# Editing a minibinder against the DnaA C-terminal domain-containing protein of Kordia algicida

Target sequence: MKSKEFNYRDLQDHIEVMIGKFGLQNSVKFLGRLIDNTQVGSDKDARAKKIVELTIAKSIEVFNLEKDKFYQSDLTEYKDARMSCYYIIHKYTQISYGRISEIFQQKKRSVWYFQSKCEEMISIAKFYPKFMSLHTIVENYIINHISNLNS

Starting binder: MVTAEELRRALRLKVLDKAYEEYGDEVDEEEIEDFVEEVMKRVTDDFLKRLVRDVESNEDGLSLDEFIERVIKDLGVEEEMERMLRAVRRLR

The predicted pose of the binder on its target:
Amino acid sequence: MKSKEFNYRDLQDHIEVMIGKFGLQNSVKFLGRLIDNTQVGSDKDARAKKIVELTIAKSIEVFNLEKDKFYQSDLTEYKDARMSCYYIIHKYTQISYGRISEIFQQKKRSVWYFQSKCEEMISIAKFYPKFMSLHTIVENYIINHISNLNS
Amino acid sequence: MVTAEELRRALRLKVLDKAYEEYGDEVDEEEIEDFVEEVMKRVTDDFLKRLVRDVESNEDGLSLDEFIERVIKDLGVEEEMERMLRAVRRLR
Repeated sequence: MKSKEFNYRDLQDHIEVMIGKFGLQNSVKFLGRLIDNTQVGSDKDARAKKIVELTIAKSIEVFNLEKDKFYQSDLTEYKDARMSCYYIIHKYTQISYGRISEIFQQKKRSVWYFQSKCEEMISIAKFYPKFMSLHTIVENYIINHISNLNS
Repeated sequence: MVTAEELRRALRLKVLDKAYEEYGDEVDEEEIEDFVEEVMKRVTDDFLKRLVRDVESNEDGLSLDEFIERVIKDLGVEEEMERMLRAVRRLR
């Protein structure tokens, strides 16, 4: 519990000022660009690759899938697992959906569709309790990994 | 408890999902979105109010997913998709 306790007062004050000046969406984009600045570009690429690897491995495990079929199967649970990956990878690495489609050996159109579907499913999560429980486990794993990178 | 707006969004997503499965490689994203919006015109506020009551009563013990699938069938969405797909194929 105490390892998760943060003092964000100053950060919160600055975030509120940013939202007031630029709106929520622009503030989030601006903070994302500041996080992605060029001060550790090669380390950023290595971190992104690691997040991709961990997300895929964790999704296969959590969705209880066969690794050999992960990229090729059209069964619903495989599509859901890949969909979860597209969303999480983009959110935490900022890798484009075009590049994600190359990684997953899928058409760009398919990746566009499934990432959009994932966003909508999250917005009405009560209709998708099974997917949401699995997706949340994968996402929390990645959040925990990211939280430990600076130590 | 399900709101009318949540049910509308779930129906829309299901229509979109079915259209993507049938059309995915043959039409562009704009054409799929146009089809979905046309179907969703049939989902009026009064229609949704009735559906909310049906979900709350749940006489048949259906899951939300099963309920949405039945509504999609009752709306004739699959028949409309088949007509549009045949029309698209003829233009090519």

Nothing here is measured in a laboratory: structures and outcomes alike are computed predictions.

## Trial 1: p.Arg9Glu + p.Ala10Asp + p.Glu29Ser + p.Leu64Met

For these edits, the predicted outcome is a large loss of affinity, and the variant cannot be placed reliably on the target. In the starting binder, Arg9 of helix 1 forms a salt bridge with target Glu120 and a hydrogen bond with Ser123. Binder Ala10 and Leu64 rest on target Phe127, and binder Glu29 on target Trp112. Facing a glutamate with another glutamate and putting aspartate against a ring are both plausible costs, though neither is tested alone.

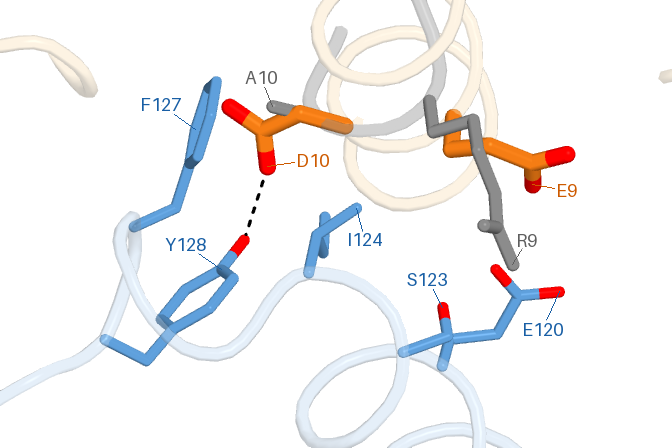
Close-up of p.Arg9Glu + p.Ala10Asp near target Glu120, Ile124 and Phe127, with old side chains gray, new ones orange and target residues blue. In every panel, a dashed line is a polar contact in that particular model; some don't hold up in repeat predictions, and the text doesn't count them.

## Trial 2: p.Ala10Met

In helix 1, p.Ala10Met is predicted to favor binding, and it is carried forward. Alanine reaches only target Phe127, whereas methionine also meets Ile124, so the longer nonpolar side chain probably covers this hydrophobic patch better. Nearby contacts shift too: binder Arg12 gains a salt bridge with target Glu120, while binder Leu7 leaves target Phe127.

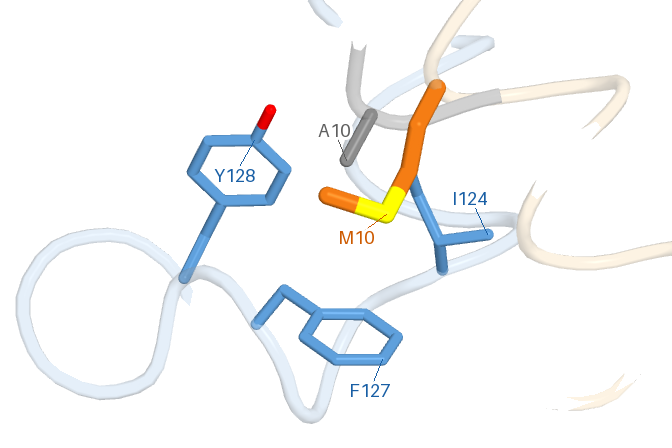
Close-up of p.Ala10Met with target Ile124, Phe127 and Tyr128.

## Trial 3: p.Leu13Gln + p.Leu16Met + p.Asp17Asn + p.Leu64Ile

With these edits, predicted binding appears sharply diminished, and no dependable pose emerges. In the running best, Leu13 lies against target Lys117, Glu120 and Tyr128, Leu16 covers target Trp112, Tyr113 and Ser116, and Asp17 hydrogen-bonds to target Tyr113. A polar glutamine in the middle of this packed face of helix 1 may be costly, but the other edits could contribute.

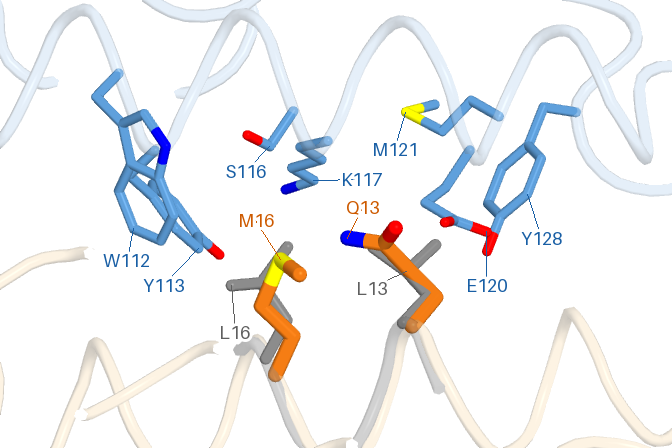
Close-up of p.Leu13Gln + p.Leu16Met with target Trp112, Tyr113, Lys117, Glu120 and Tyr128.

## Trial 4: p.Glu6Pro + p.Leu13Asp + p.Asp17Ser + p.Asp25Tyr

Consider these edits, which greatly worsen predicted binding and leave the pose uncertain. They remove the acids that pair binder Glu6 with target Lys126 and binder Asp25 with target Arg109. Proline may also disturb helix 1, and aspartate at 13 would sit beside target Glu120. Any of these could matter.

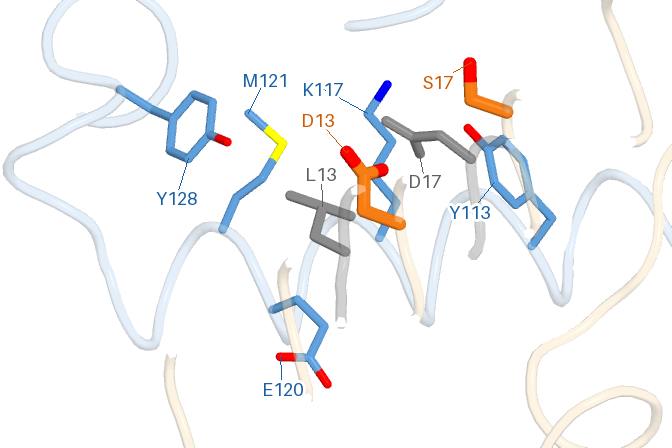
Close-up of p.Leu13Asp + p.Asp17Ser, laid onto the earlier design's pose, with target Tyr113, Lys117, Glu120 and Tyr128.

## Trial 5: p.Glu6Asp + p.Met10Ile + p.Asp17Ser + p.Tyr20Lys

Against the running best, this variant ranks far lower for predicted binding, without a trustworthy pose. Binder Tyr20, in helix 1, lies across target Arg109, Ser110 and Tyr113 and hydrogen-bonds to Ser110. Lysine gives up the ring and would bring positive charge toward that arginine. The shorter side chains at 6 and 17 may also miss their partners.

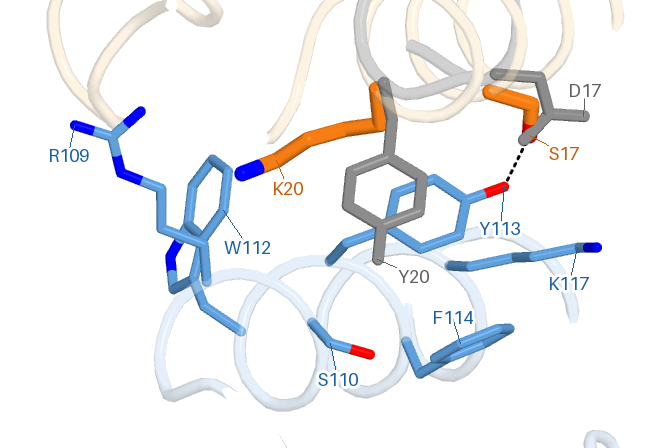
Close-up of p.Tyr20Lys + p.Asp17Ser with target Arg109, Ser110, Tyr113 and Lys117.

## Trial 6: p.Glu6Tyr + p.Tyr20Glu + p.Glu29Phe

Swapped into the running best, these edits severely impair predicted binding, and the variant finds no convincing placement. Glutamate at 20 should suit the charge of target Arg109, so ring packing may matter more there than charge. However, the binder also loses the acid facing target Lys126 and adds bulk in helix 2 beside target Trp112.

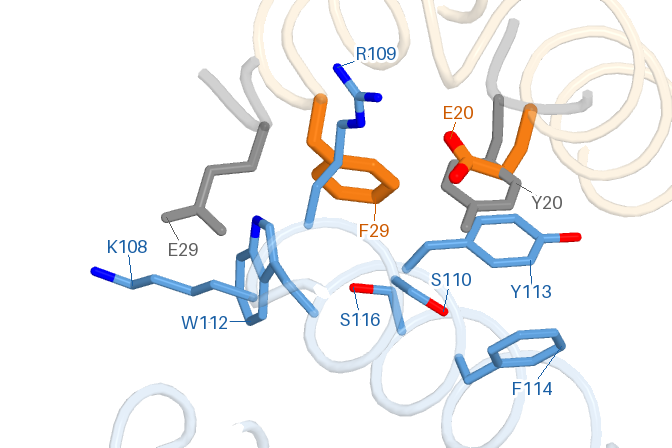
Close-up of p.Tyr20Glu + p.Glu29Phe with target Arg109, Ser110, Trp112 and Tyr113.

## Trial 7: p.Met1Gly + p.Glu33Ala + p.Asp74Glu + p.Arg86Glu

Here the predicted outcome is a gain of affinity, and all the edits are kept. Binder Gly1 retains the backbone hydrogen bond to target Lys126, and binder Ala33 touches target Trp112 as glutamate did. Positions 74 and 86, in helices 4 and 5, make no lasting target contact. Binder Arg12 now also packs against target Glu120, but the contacts do not single out a cause.

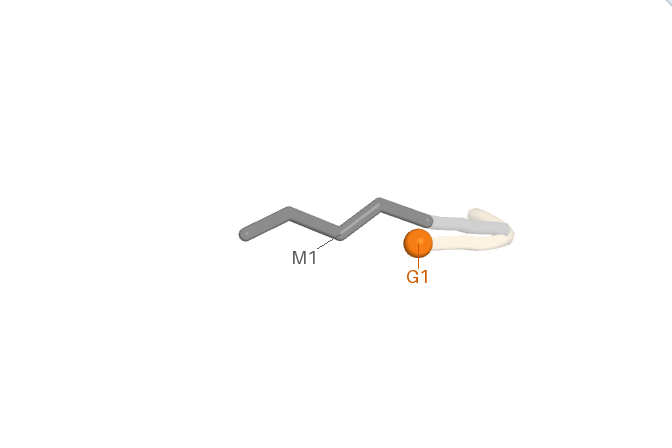
Close-up of p.Met1Gly, with no target residue near enough to draw.

## Trial 8: p.Lys41Glu

In helix 2, p.Lys41Glu has a neutral influence on predicted binding and is not kept. Neither side chain engages the target, which probably explains why the charge reversal is tolerated. The backbone hydrogen bond from binder Val27 to target Arg109 disappears without evident cost.

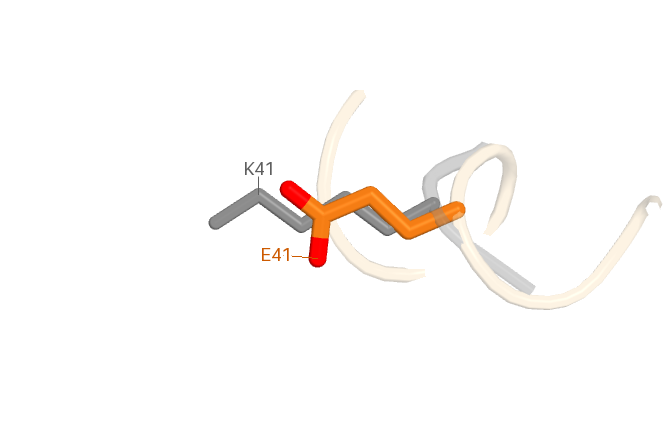
Close-up of p.Lys41Glu, with no target residue near enough to draw.

## Trial 9: p.Val71Ala

In the presence of p.Val71Ala, predicted binding appears essentially unaffected, and the running best stands. This helix 4 position has no persistent target contact before or after trimming. The binder's Val27 hydrogen bond drops out again, suggesting it is marginal.

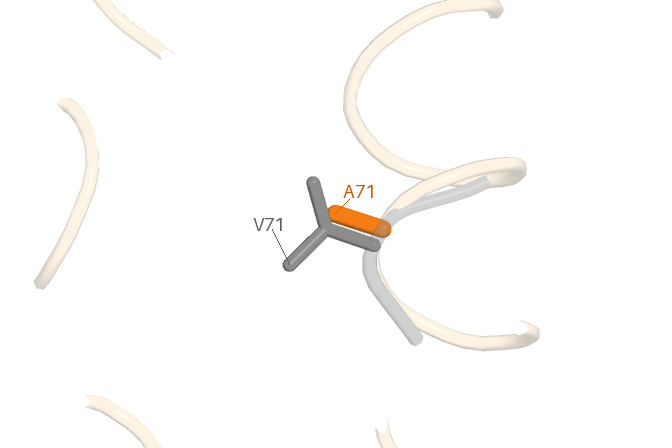
Close-up of p.Val71Ala, with no target residue in range.

## Trial 10: p.Leu11Ile + p.Tyr23Phe + p.Val36Ile

Consider these conservative edits, which improve predicted binding and are carried forward together. Binder positions 11 and 36 stay off the target, and Phe23 only grazes target Arg109, as tyrosine did. Elsewhere, the binder loses the Val27 hydrogen bond, but its Leu16 now packs against target Lys117, and its Asp17 forms a salt bridge with that lysine. Altered packing within the binder may seat helix 1 better, though no edit can be credited individually.

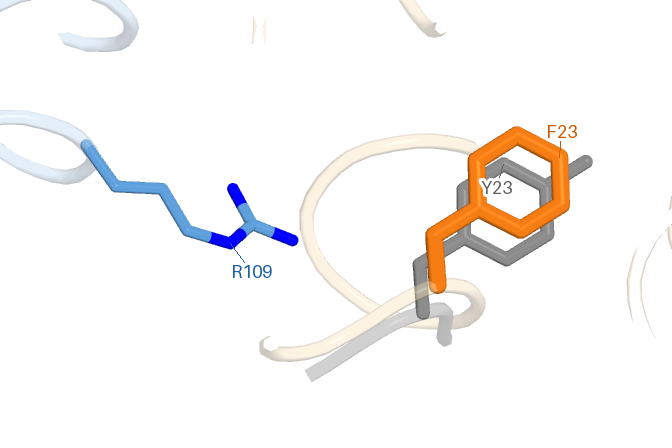
Close-up of p.Tyr23Phe with target Arg109.

## Trial 11: p.Gly1Val + p.Glu6Gln + p.Tyr20Trp + p.Ile32Phe

Compared with the running best, this variant ranks far lower for predicted binding. Binder Val1 keeps the backbone hydrogen bond, Trp20 keeps tyrosine's partners, and Phe32 in helix 2 reaches target Tyr113 as well as Trp112. Neutral Gln6, however, loses both the salt bridge to target Lys126 and the contact with Phe127. That is the clearest visible cost, although the bigger rings may also fit poorly.

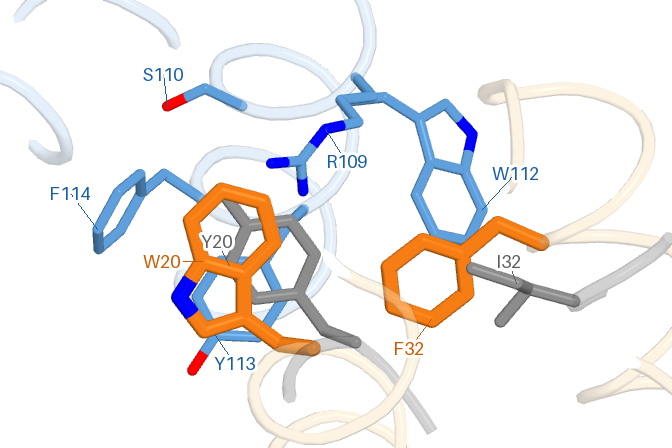
Close-up of p.Tyr20Trp + p.Ile32Phe with target Arg109, Ser110, Trp112 and Tyr113.

## Trial 12: p.Glu6Asn + p.Gly24Leu + p.Asp25Arg + p.Glu29Gln

Introduced into the running best, these edits impair predicted binding. Binder Asn6 still touches target Phe127 but loses Ile124 and the Lys126 salt bridge. In the loop after helix 1, Asp25 pairs with target Lys107 and Arg109, whereas arginine merely brushes Arg109. Binder Leu24 and Gln29 preserve the earlier contacts, so lost charge pairing is the likeliest explanation.

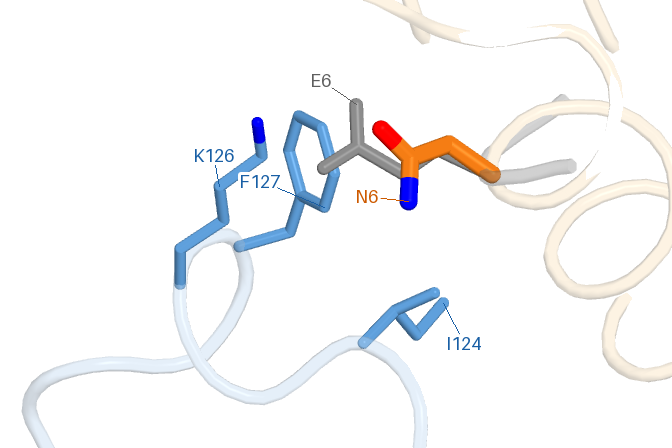
Close-up of p.Glu6Asn with target Ile124, Lys126 and Phe127.

## Trial 13: p.Ala33Trp

For p.Ala33Trp, the predicted outcome is a loss of affinity. Alanine in helix 2 scarcely reaches target Trp112, while tryptophan packs against Trp112 and Ser116, and the binder's Val27 hydrogen bond returns. These added contacts do not explain the loss; the large ring may crowd a site that accepts alanine or flexible glutamate.

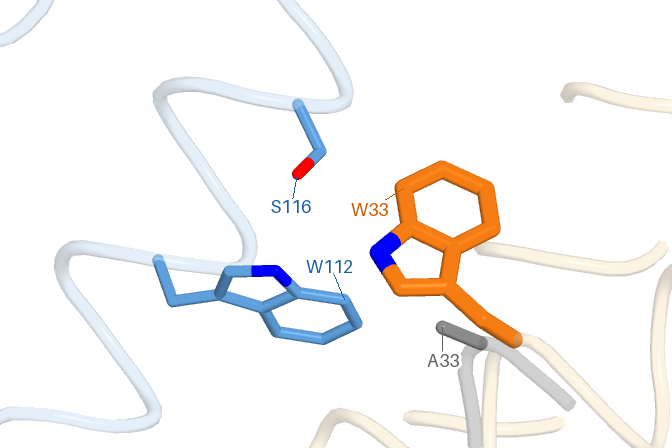
Close-up of p.Ala33Trp with target Trp112 and Ser116.

## Trial 14: p.Met10Leu + p.Ile11Leu + p.Asp60Glu + p.Glu80Ser

Together, these edits have a neutral influence on predicted binding and are not kept. Binder Met10 at this stage contacts only target Phe127, while leucine reaches Ile124 as well. The other edited positions lie off the interface. Leucine thus seems an adequate hydrophobic substitute at 10, at least in this combination.

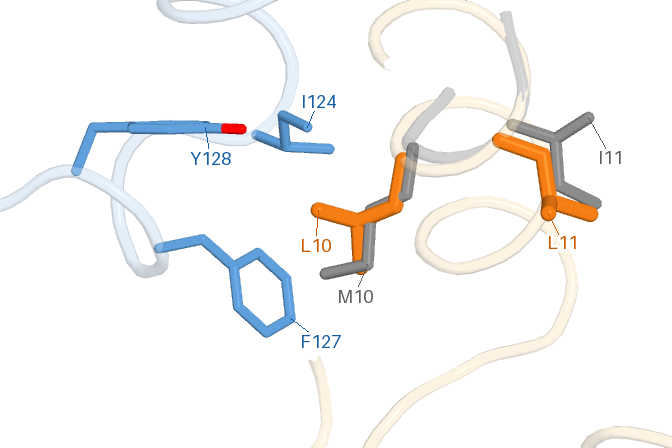
Close-up of p.Met10Leu + p.Ile11Leu with target Ile124, Phe127 and Tyr128.

## Trial 15: p.Leu13Met

With p.Leu13Met, predicted binding appears about the same, and leucine stays. Methionine meets the same target residues, Lys117, Glu120 and Tyr128, and binder Met10 regains target Ile124. Set beside the glutamine and aspartate variants, this suggests that position 13 needs nonpolar bulk more than an exact shape.

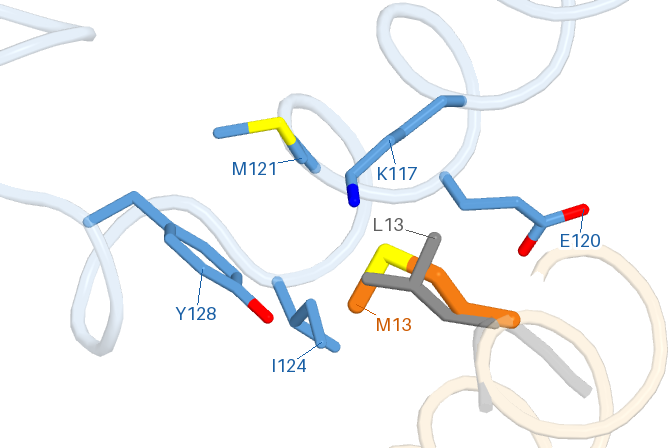
Close-up of p.Leu13Met with target Lys117, Glu120 and Tyr128.

## The overall best design

The best design comes from trial 10 and also carries the edits of trials 2 and 7. It ranks far above the start for predicted binding, with a confidently modelled interface.

Final binder: GVTAEELRRMIRLKVLDKAYEEFGDEVDEEEIADFIEEVMKRVTDDFLKRLVRDVESNEDGLSLDEFIERVIKELGVEEEMERMLEAVRRLR

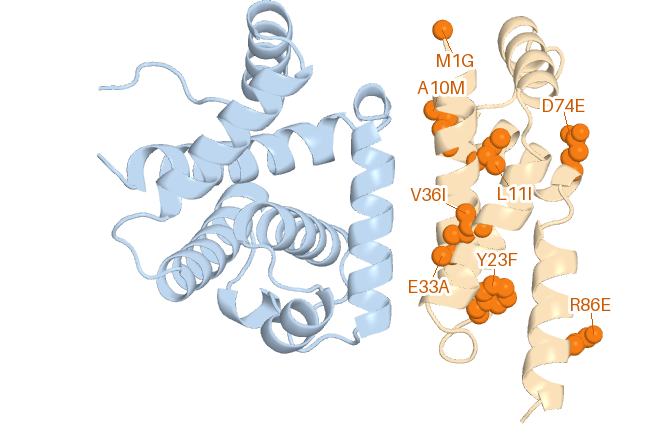
The final complex, with the target pale blue, the binder pale orange and side chains that differ from the start as orange spheres.

## What the target wants from a binder

The predictions favor a binder helix lying along the target from Arg109 to Tyr128, with a nonpolar center. Methionine or leucine suits binder position 10, against target Phe127, and position 13, against target Tyr128. Binder Leu16 and Tyr20 cover target Tyr113, Val2 and Leu64 flank target Phe127, and Glu29 and Ile32 meet target Trp112.

Around this center, the predictions favor complementary charges: binder Glu6 for target Lys126, binder Arg9 and Arg12 for target Glu120, binder Asp17 for target Lys117, and binder Asp25 for target Lys107 and Arg109.

They disfavor tryptophan at binder position 33. They also argue against replacing Glu6 or Tyr20, putting polar residues at 10 or 13, and reversing the charge at 9 or 25, though that evidence comes only from combined edits.